Student: The target is a transposase family protein from Limosilactobacillus reuteri: MDNDTRTLLNLTDPHLNFPHHWLKYKTIKKVRLAQISCTLSYTPRACPNCGVINRGQILKYGFYQAKHKYGQFRAQPLMLLVKTQRFQCPDCHTTFNATSYLF

The starting nanobody, numbered sequentially rather than by an antibody scheme, is: QVQLVESGGGLVQAGGSLRLSCAASGRTFSIYEMGWFRQAPGKEREIVGAIDWKSGRTYYADSVRGRVTISRDYAQNTVYLQMNSLKPEDTAVYYCAAATNPPLDTLDWEKYYDYWGQGTQVTVSS

Predicted starting complex, target first:
Amino acid sequence: MDNDTRTLLNLTDPHLNFPHHWLKYKTIKKVRLAQISCTLSYTPRACPNCGVINRGQILKYGFYQAKHKYGQFRAQPLMLLVKTQRFQCPDCHTTFNATSYLF
Amino acid sequence: QVQLVESGGGLVQAGGSLRLSCAASGRTFSIYEMGWFRQAPGKEREIVGAIDWKSGRTYYADSVRGRVTISRDYAQNTVYLQMNSLKPEDTAVYYCAAATNPPLDTLDWEKYYDYWGQGTQVTVSS
Repeated sequence: MDNDTRTLLNLTDPHLNFPHHWLKYKTIKKVRLAQISCTLSYTPRACPNCGVINRGQILKYGFYQAKHKYGQFRAQPLMLLVKTQRFQCPDCHTTFNATSYLF
Repeated sequence: QVQLVESGGGLVQAGGSLRLSCAASGRTFSIYEMGWFRQAPGKEREIVGAIDWKSGRTYYADSVRGRVTISRDYAQNTVYLQMNSLKPEDTAVYYCAAATNPPLDTLDWEKYYDYWGQGTQVTVSS
């Protein structure tokens, strides 16, 4: 995804990474919609549940496929398909997802 | 430009308690986060814990959780480190630090902080 398109769609979170084939169109229940695929991942500073500081002990714990309605793209409804990094805190044994201020 | 002055260090018996204070002055409105660090002889400086300045949310290293509490007096621009159940391995120079930039995506907590106090010695005897 080029910088102009990213700016136009307000997809400015640097933790979003877009594959080569990031745009697809699909018809679901007789409605054509645009789908943009990306991955959301970062190194969390602390566990959001217990507050323990991450010193390298918070584990990556697979991915969660999130779907977000994100307005329109070229007059069609836009869905973001976000491969969201999951984490596990070893201290409190909870899991949590990466987050973005865009959603 | 932020200046930080620690106080409250000293000699304490194992199992005892100590409260450190850090008074901030200067452009304190620019502070995002305050942190406590410590450096034992021959070891790298390590984070003890941090407090988000506006929300008051606290974060602690796993090595000290349950034994330390960070609090703040927002009106006095002062942060505290309450340490309980002290052990000889807690012997270190303790530093107060302030961050005046938004958090970065890094495990190097020390690089986030741009202002530092002089340090205060804590010695825990057996």

Tutor: All structures and binding changes here are computed predictions, not measurements.

Student: Would you expect p.Glu33Asp with p.Trp109Ile to help the nanobody engage the target?

Tutor: No, it should hinder engagement, so the starting design remains our template. Binder Glu33, in CDR1, forms a salt bridge with target Arg45, while Trp109, in CDR3, rests against target Arg45 and Ile53 and hydrogen-bonds to the Asn54 backbone. Aspartate has less reach and isoleucine lacks the broad ring. Either could matter, but the mutant has no reliable placement to inspect.

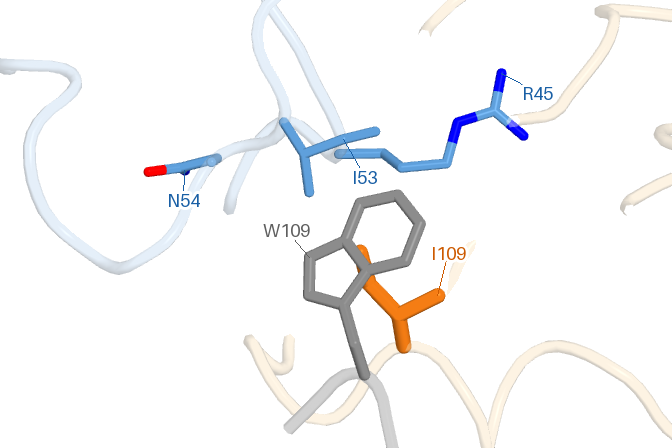
Position 109 in p.Trp109Ile with target Arg45, Ile53 and Asn54; old side chains are gray, new ones orange and target residues blue. These views use one predicted model apiece and draw its polar contacts as dashes; the text goes by what most predictions agree on, which may be fewer bonds.

Student: What is the expected outcome of p.Ala99Ile with p.Thr106Ser?

Tutor: Likely improved binding, making this the template. Neither CDR3 position previously holds a steady contact, and now Ser106 only grazes target Thr43. Binder Leu104 gains contacts with target Pro14 and His15, and Tyr59 with Arg45, though some others disappear. The loop may settle differently, but neither mutation can be credited alone.

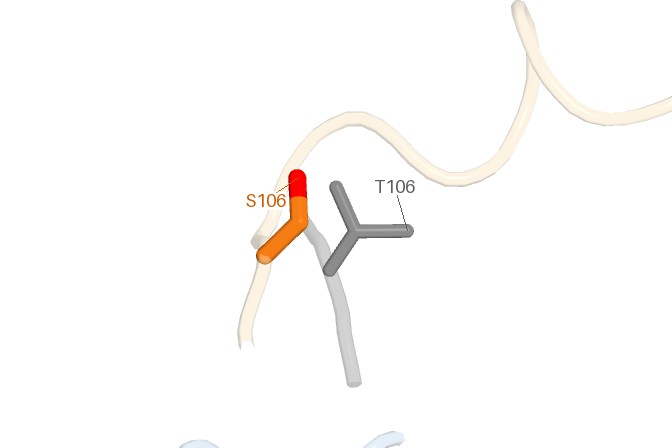
The p.Thr106Ser site, with no target residue close enough to draw.

Student: Might p.Glu33Gln with p.Leu107His bind more poorly?

Tutor: Yes, far poorer binding is expected, with no dependable pose. Glutamine removes the charge facing target Arg45. Histidine puts a polar ring where CDR3's Leu107 nestles against target Thr43, Asn54, Arg55 and Gly56.

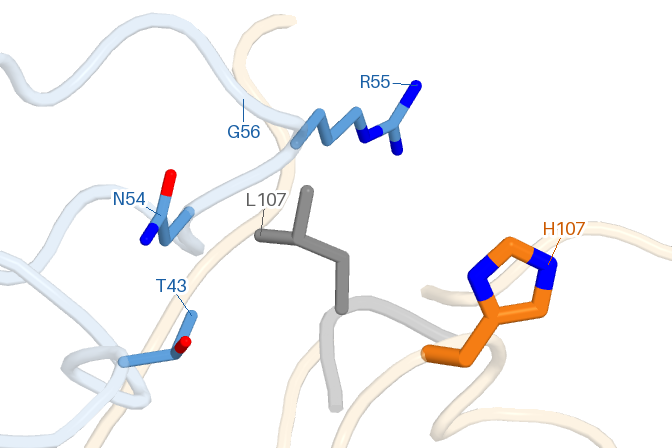
The p.Leu107His change overlaid on the template's pose, with target Thr43, Asn54, Arg55 and Gly56.

Student: How does p.Leu104Thr with p.Leu107Arg compare with the template?

Tutor: It is predicted to bind much more weakly, and its placement is uncertain. Threonine offers less nonpolar surface to target Pro14 and His15, and arginine may be repelled by target Arg55.

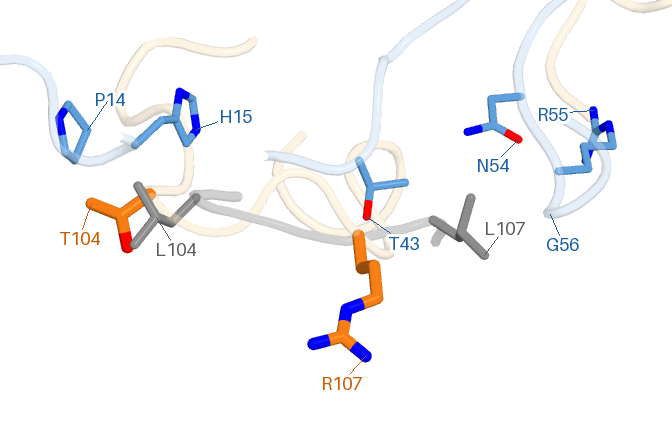
Mutations p.Leu104Thr and p.Leu107Arg with target Pro14, His15, Thr43 and Asn54 to Gly56.

Student: Does p.Glu33Lys with p.Leu104Gln make a weaker binder?

Tutor: Yes, far weaker in the prediction, which finds no convincing complex. Lysine reverses the charge facing target Arg45, and glutamine brings a polar amide to the contact with target Pro14.

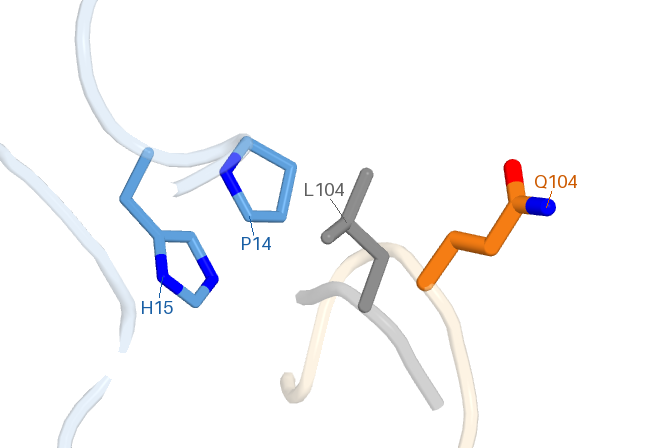
The p.Leu104Gln change on the template's pose, beside target Pro14 and His15.

Student: Should p.Arg57Trp with p.Leu104Phe help engagement?

Tutor: No, it should greatly hinder it. Binder Arg57, in CDR2, only brushes target Pro48, and Leu104 lies against Pro14 and His15. Rigid rings may fit these spots badly, though no trustworthy pose shows that.

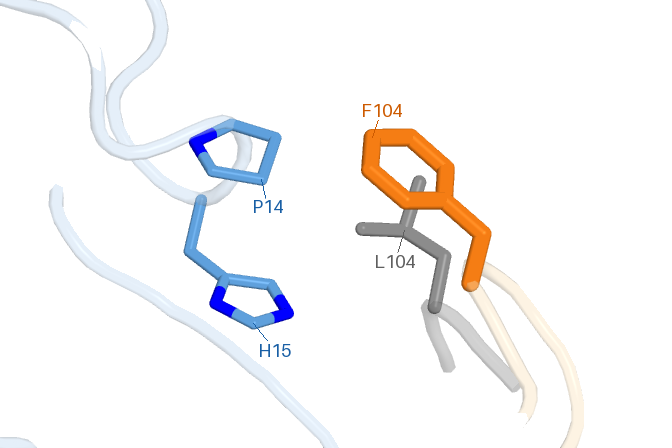
The p.Leu104Phe change overlaid on the template's pose near target Pro14 and His15.

Student: What do you expect from p.Glu33Asp with p.Leu107Ala?

Tutor: Likely severe impairment, with no settled pose. Both side chains shorten, which could strain the salt bridge to target Arg45 and leave a gap beside target Thr43 and Asn54.

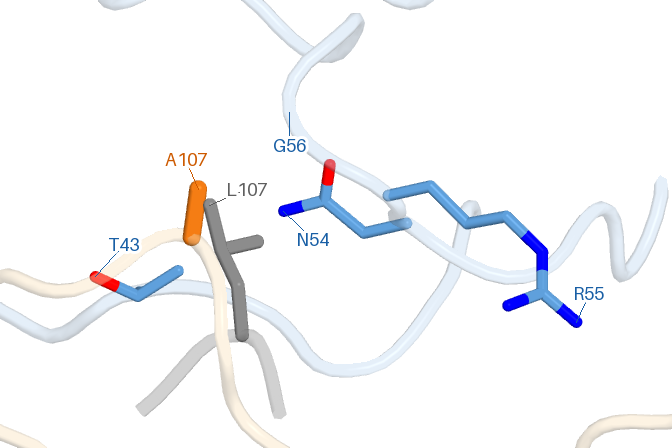
The p.Leu107Ala site with target Thr43, Asn54, Arg55 and Gly56.

Student: Might p.Glu33Leu with p.Asp105Gly bind more poorly?

Tutor: Yes, much poorer binding is expected, and the docking is unresolved. Leucine cannot form the salt bridge to target Arg45. Glycine removes the CDR3 side chain that hydrogen-bonds to target Thr43, and may loosen the loop.

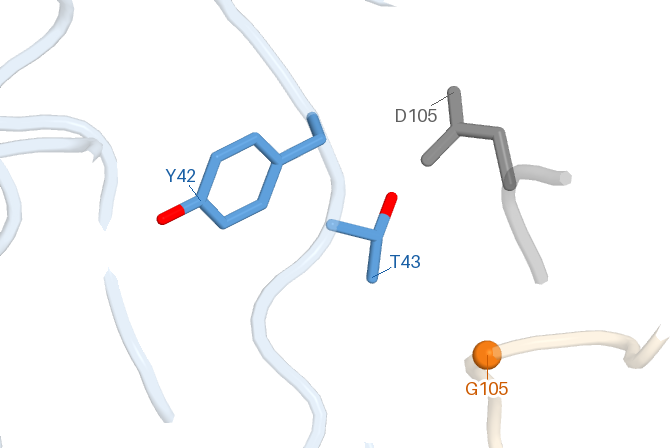
The p.Asp105Gly change on the template's pose, with target Tyr42 and Thr43.

Student: How does p.Leu104Gly with p.Leu107Thr compare?

Tutor: It should bind far more weakly, without a well-defined position. Shrinking both leucines plausibly strips nonpolar contact from two target patches, Pro14 with His15 and Thr43 with Asn54 to Gly56.

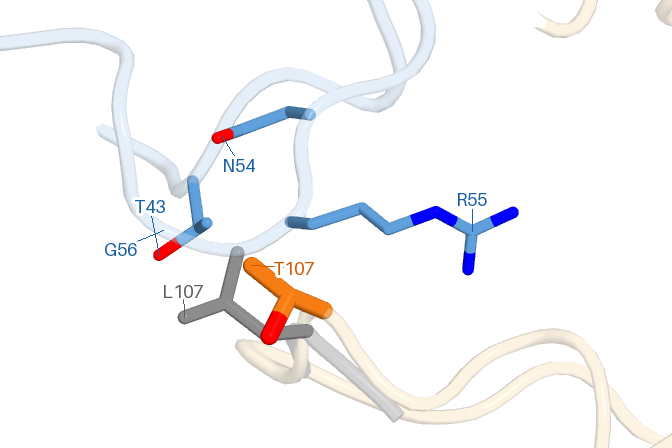
The p.Leu107Thr site with target Thr43 and Asn54 to Gly56.

Student: Does p.Glu33Trp with p.Leu104Phe weaken binding?

Tutor: Yes, the predicted loss is large, and no pose is credible. Tryptophan replaces target Arg45's charged partner with bulk. Phenylalanine again faces target Pro14 and His15, but with a second mutation present its own effect stays unknown.

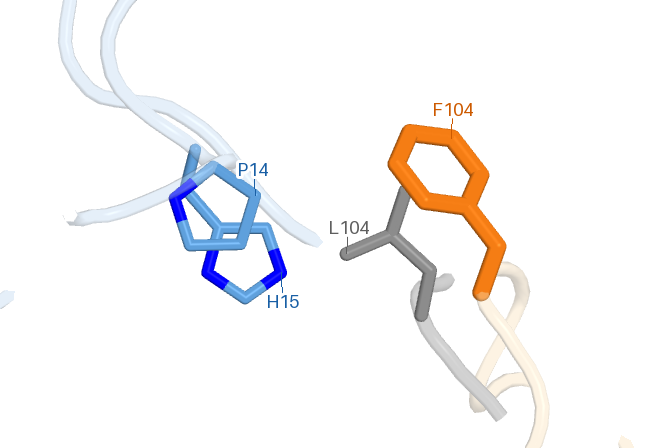
The p.Leu104Phe change superimposed on the template's pose, with target Pro14 and His15.

Student: Would p.Tyr59Asp with p.Asp105Tyr help?

Tutor: No, it should hinder engagement badly, leaving the arrangement uncertain. CDR2's Tyr59 spreads across target Arg45, Ala46 and Ile53, a surface that a small carboxylate probably cannot cover. Tyrosine at 105 also gives up aspartate's hydrogen bonds to target Thr43.

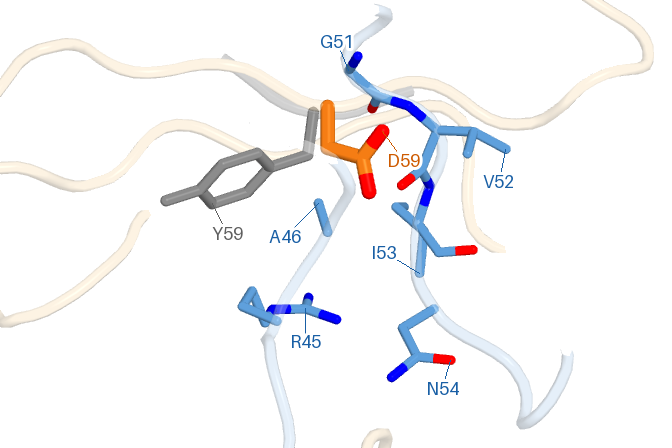
The p.Tyr59Asp change on the template's pose, with target Arg45, Ala46 and Gly51 to Asn54.

Student: What is expected of p.Arg57Met with p.Trp109Asp?

Tutor: Likely much weaker binding, with no reliable placement. Methionine alters only a light contact with target Pro48, whereas aspartate removes the ring lying against target Arg45. An opposite charge may be no substitute for that coverage, though the two mutations are confounded.

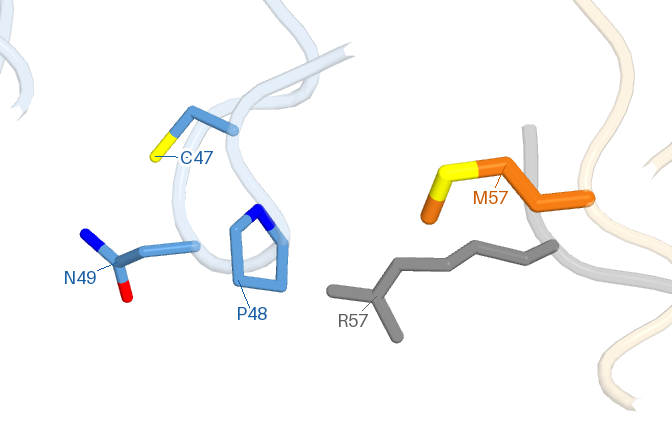
The p.Arg57Met site with target Cys47, Pro48 and Asn49.

Student: Might p.Arg57Tyr with p.Asp105Leu bind more poorly?

Tutor: Yes, far poorer binding is expected, and the complex is ill-defined. Tyrosine puts a ring near target Pro48, and leucine's side chain cannot hydrogen-bond to target Thr43.

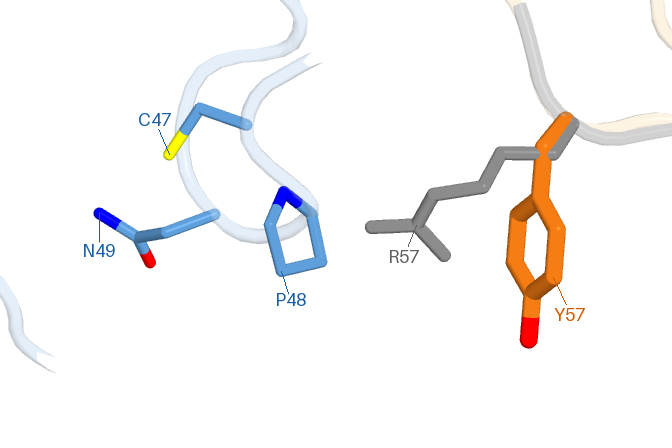
The p.Arg57Tyr change on the template's pose, with target Cys47, Pro48 and Asn49.

Student: How does p.Ala50Arg with p.Tyr59Arg compare?

Tutor: It is modelled as much weaker, with no stable placement. In CDR2, Ala50 just reaches target Arg45 and Tyr59 leans on it. Two arginines there probably bring crowding and repulsion.

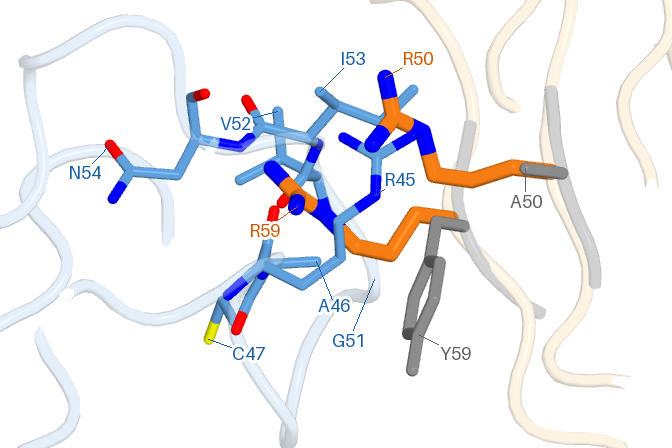
Mutations p.Ala50Arg and p.Tyr59Arg on the template's pose, with target Arg45 to Cys47 and Gly51 to Asn54.

Student: Does p.Asp105Ser with p.Leu107Ala make a weaker binder?

Tutor: Yes, it is predicted to be far weaker, and its pose is doubtful. Serine could still hydrogen-bond to target Thr43, but alanine cannot fill leucine's space beside target Asn54 to Gly56, so I suspect position 107.

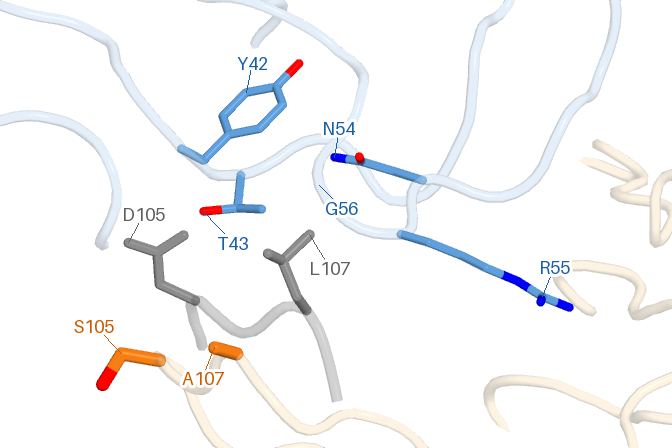
Mutations p.Asp105Ser and p.Leu107Ala on the template's pose, with target Tyr42, Thr43 and Asn54 to Gly56.

Student: Would p.Thr58Trp with p.Asp105His help engagement?

Tutor: Yes, it should help, and this becomes the template. His105 trades the hydrogen bonds to target Thr43 for contact with Tyr42, so those bonds appear dispensable. CDR2's Trp58 only skims target Gly51, as threonine does, but nearby binder Tyr60 gains contacts with target Gly51 and Val52 and a hydrogen bond to the Cys50 backbone. Either mutation could be responsible.

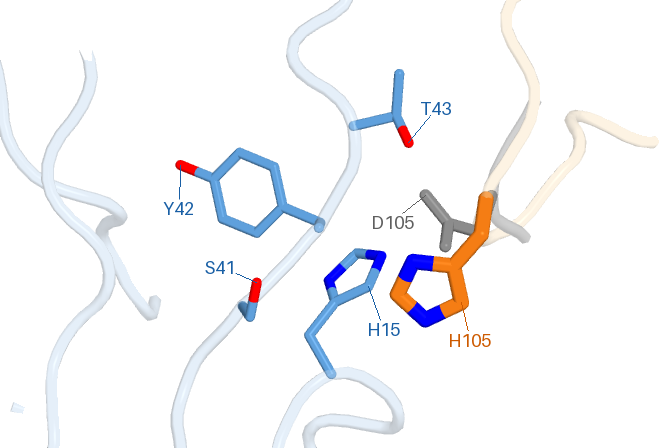
The p.Asp105His site with target His15, Ser41, Tyr42 and Thr43.

Student: What is the expected outcome of p.Leu107Pro?

Tutor: Likely impaired binding, so the template stays. Proline loses leucine's hold on target Thr43 and Asn54 to Gly56, and binder Tyr59 leaves Arg45. A new salt bridge from binder Glu110 to target Arg55 apparently cannot compensate. This single mutation supports leucine's importance, although proline may also distort the loop.

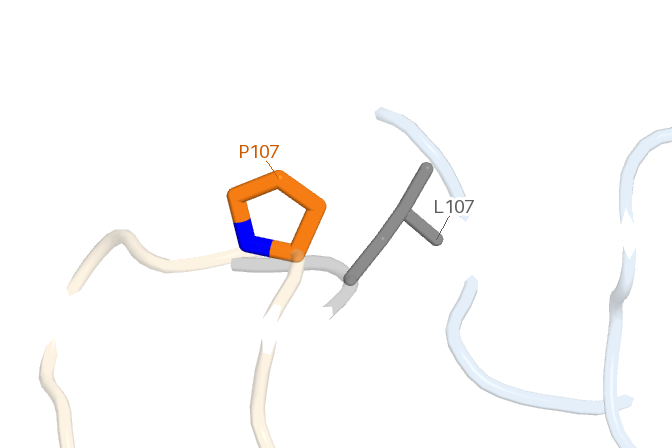
The p.Leu107Pro site with the template overlaid on the mutant's pose and no target residue close enough to draw.

Student: Might p.Arg57Lys bind more poorly?

Tutor: No, it should bind better, and it becomes the template. Arg57 has no steady contact by this stage, whereas lysine lies against target Pro48 and hydrogen-bonds to its backbone. Its slimmer tip may fit more easily while keeping the charge. Binder Asp62 also moves away from the like-charged target Asp91 and pairs with Arg55, though Tyr59 and Tyr60 each lose a contact.

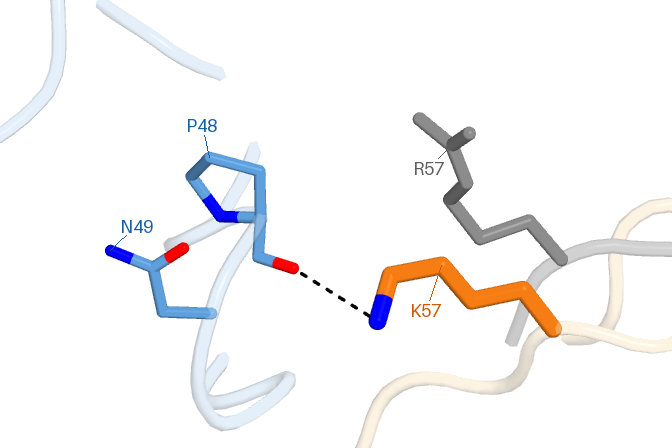
The p.Arg57Lys site with target Pro48 and Asn49.

Student: How does p.His105Ser with p.Trp109Gln compare?

Tutor: It is predicted to bind about as well, so the template is kept. Ser105 retains contact with target His15 and exchanges Tyr42 and Pro44 for Thr43. Gln109 preserves tryptophan's contacts with target Arg45 and Ile53, including a hydrogen bond to the Arg45 backbone, and adds one to its side chain. A ring therefore seems optional at both positions.

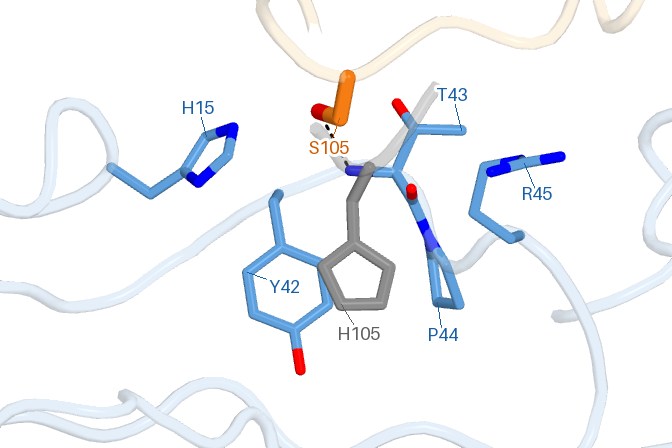
The p.His105Ser site with target His15 and Tyr42 to Arg45.

Student: Which design comes out best overall?

Tutor: The one carrying p.Arg57Lys, p.Thr58Trp, p.Ala99Ile, p.Asp105His and p.Thr106Ser. It is predicted to bind far better than the start, with moderate confidence in its interface: QVQLVESGGGLVQAGGSLRLSCAASGRTFSIYEMGWFRQAPGKEREIVGAIDWKSGKWYYADSVRGRVTISRDYAQNTVYLQMNSLKPEDTAVYYCAAITNPPLHSLDWEKYYDYWGQGTQVTVSS

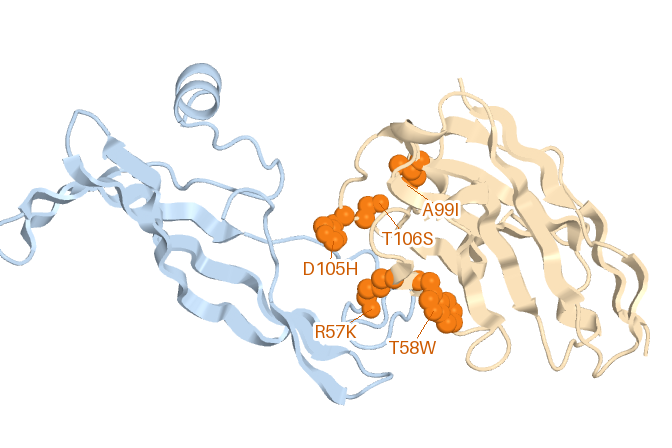
The final complex, with the target pale blue, the binder pale orange and side chains that differ from the start as orange spheres.

Student: What does this target want from a binder?

Tutor: The predictions favor a binder that surrounds target Arg45, with Glu33 supplying a negative charge and a long side chain at 109, tryptophan or glutamine, lying alongside. They favor leucine at 104 against target Pro14 and His15, and at 107 against Thr43 and Asn54 to Gly56. Position 105 accepts histidine or serine, and lysine at 57 suits target Pro48.

Binder Tyr59 and framework Ile47 cover target Ile53, while Tyr60 pairs backbones with Gly51 and Ile53. Framework Asp62 and Arg65 form salt bridges with target Arg55 and Asp91, respectively.

The predictions argue against replacing Glu33, Tyr59 or either leucine, and against crowding target Arg45 with positive charge. Of these warnings, only the one for Leu107 has support from a single mutation; the rest are inferred from pairs.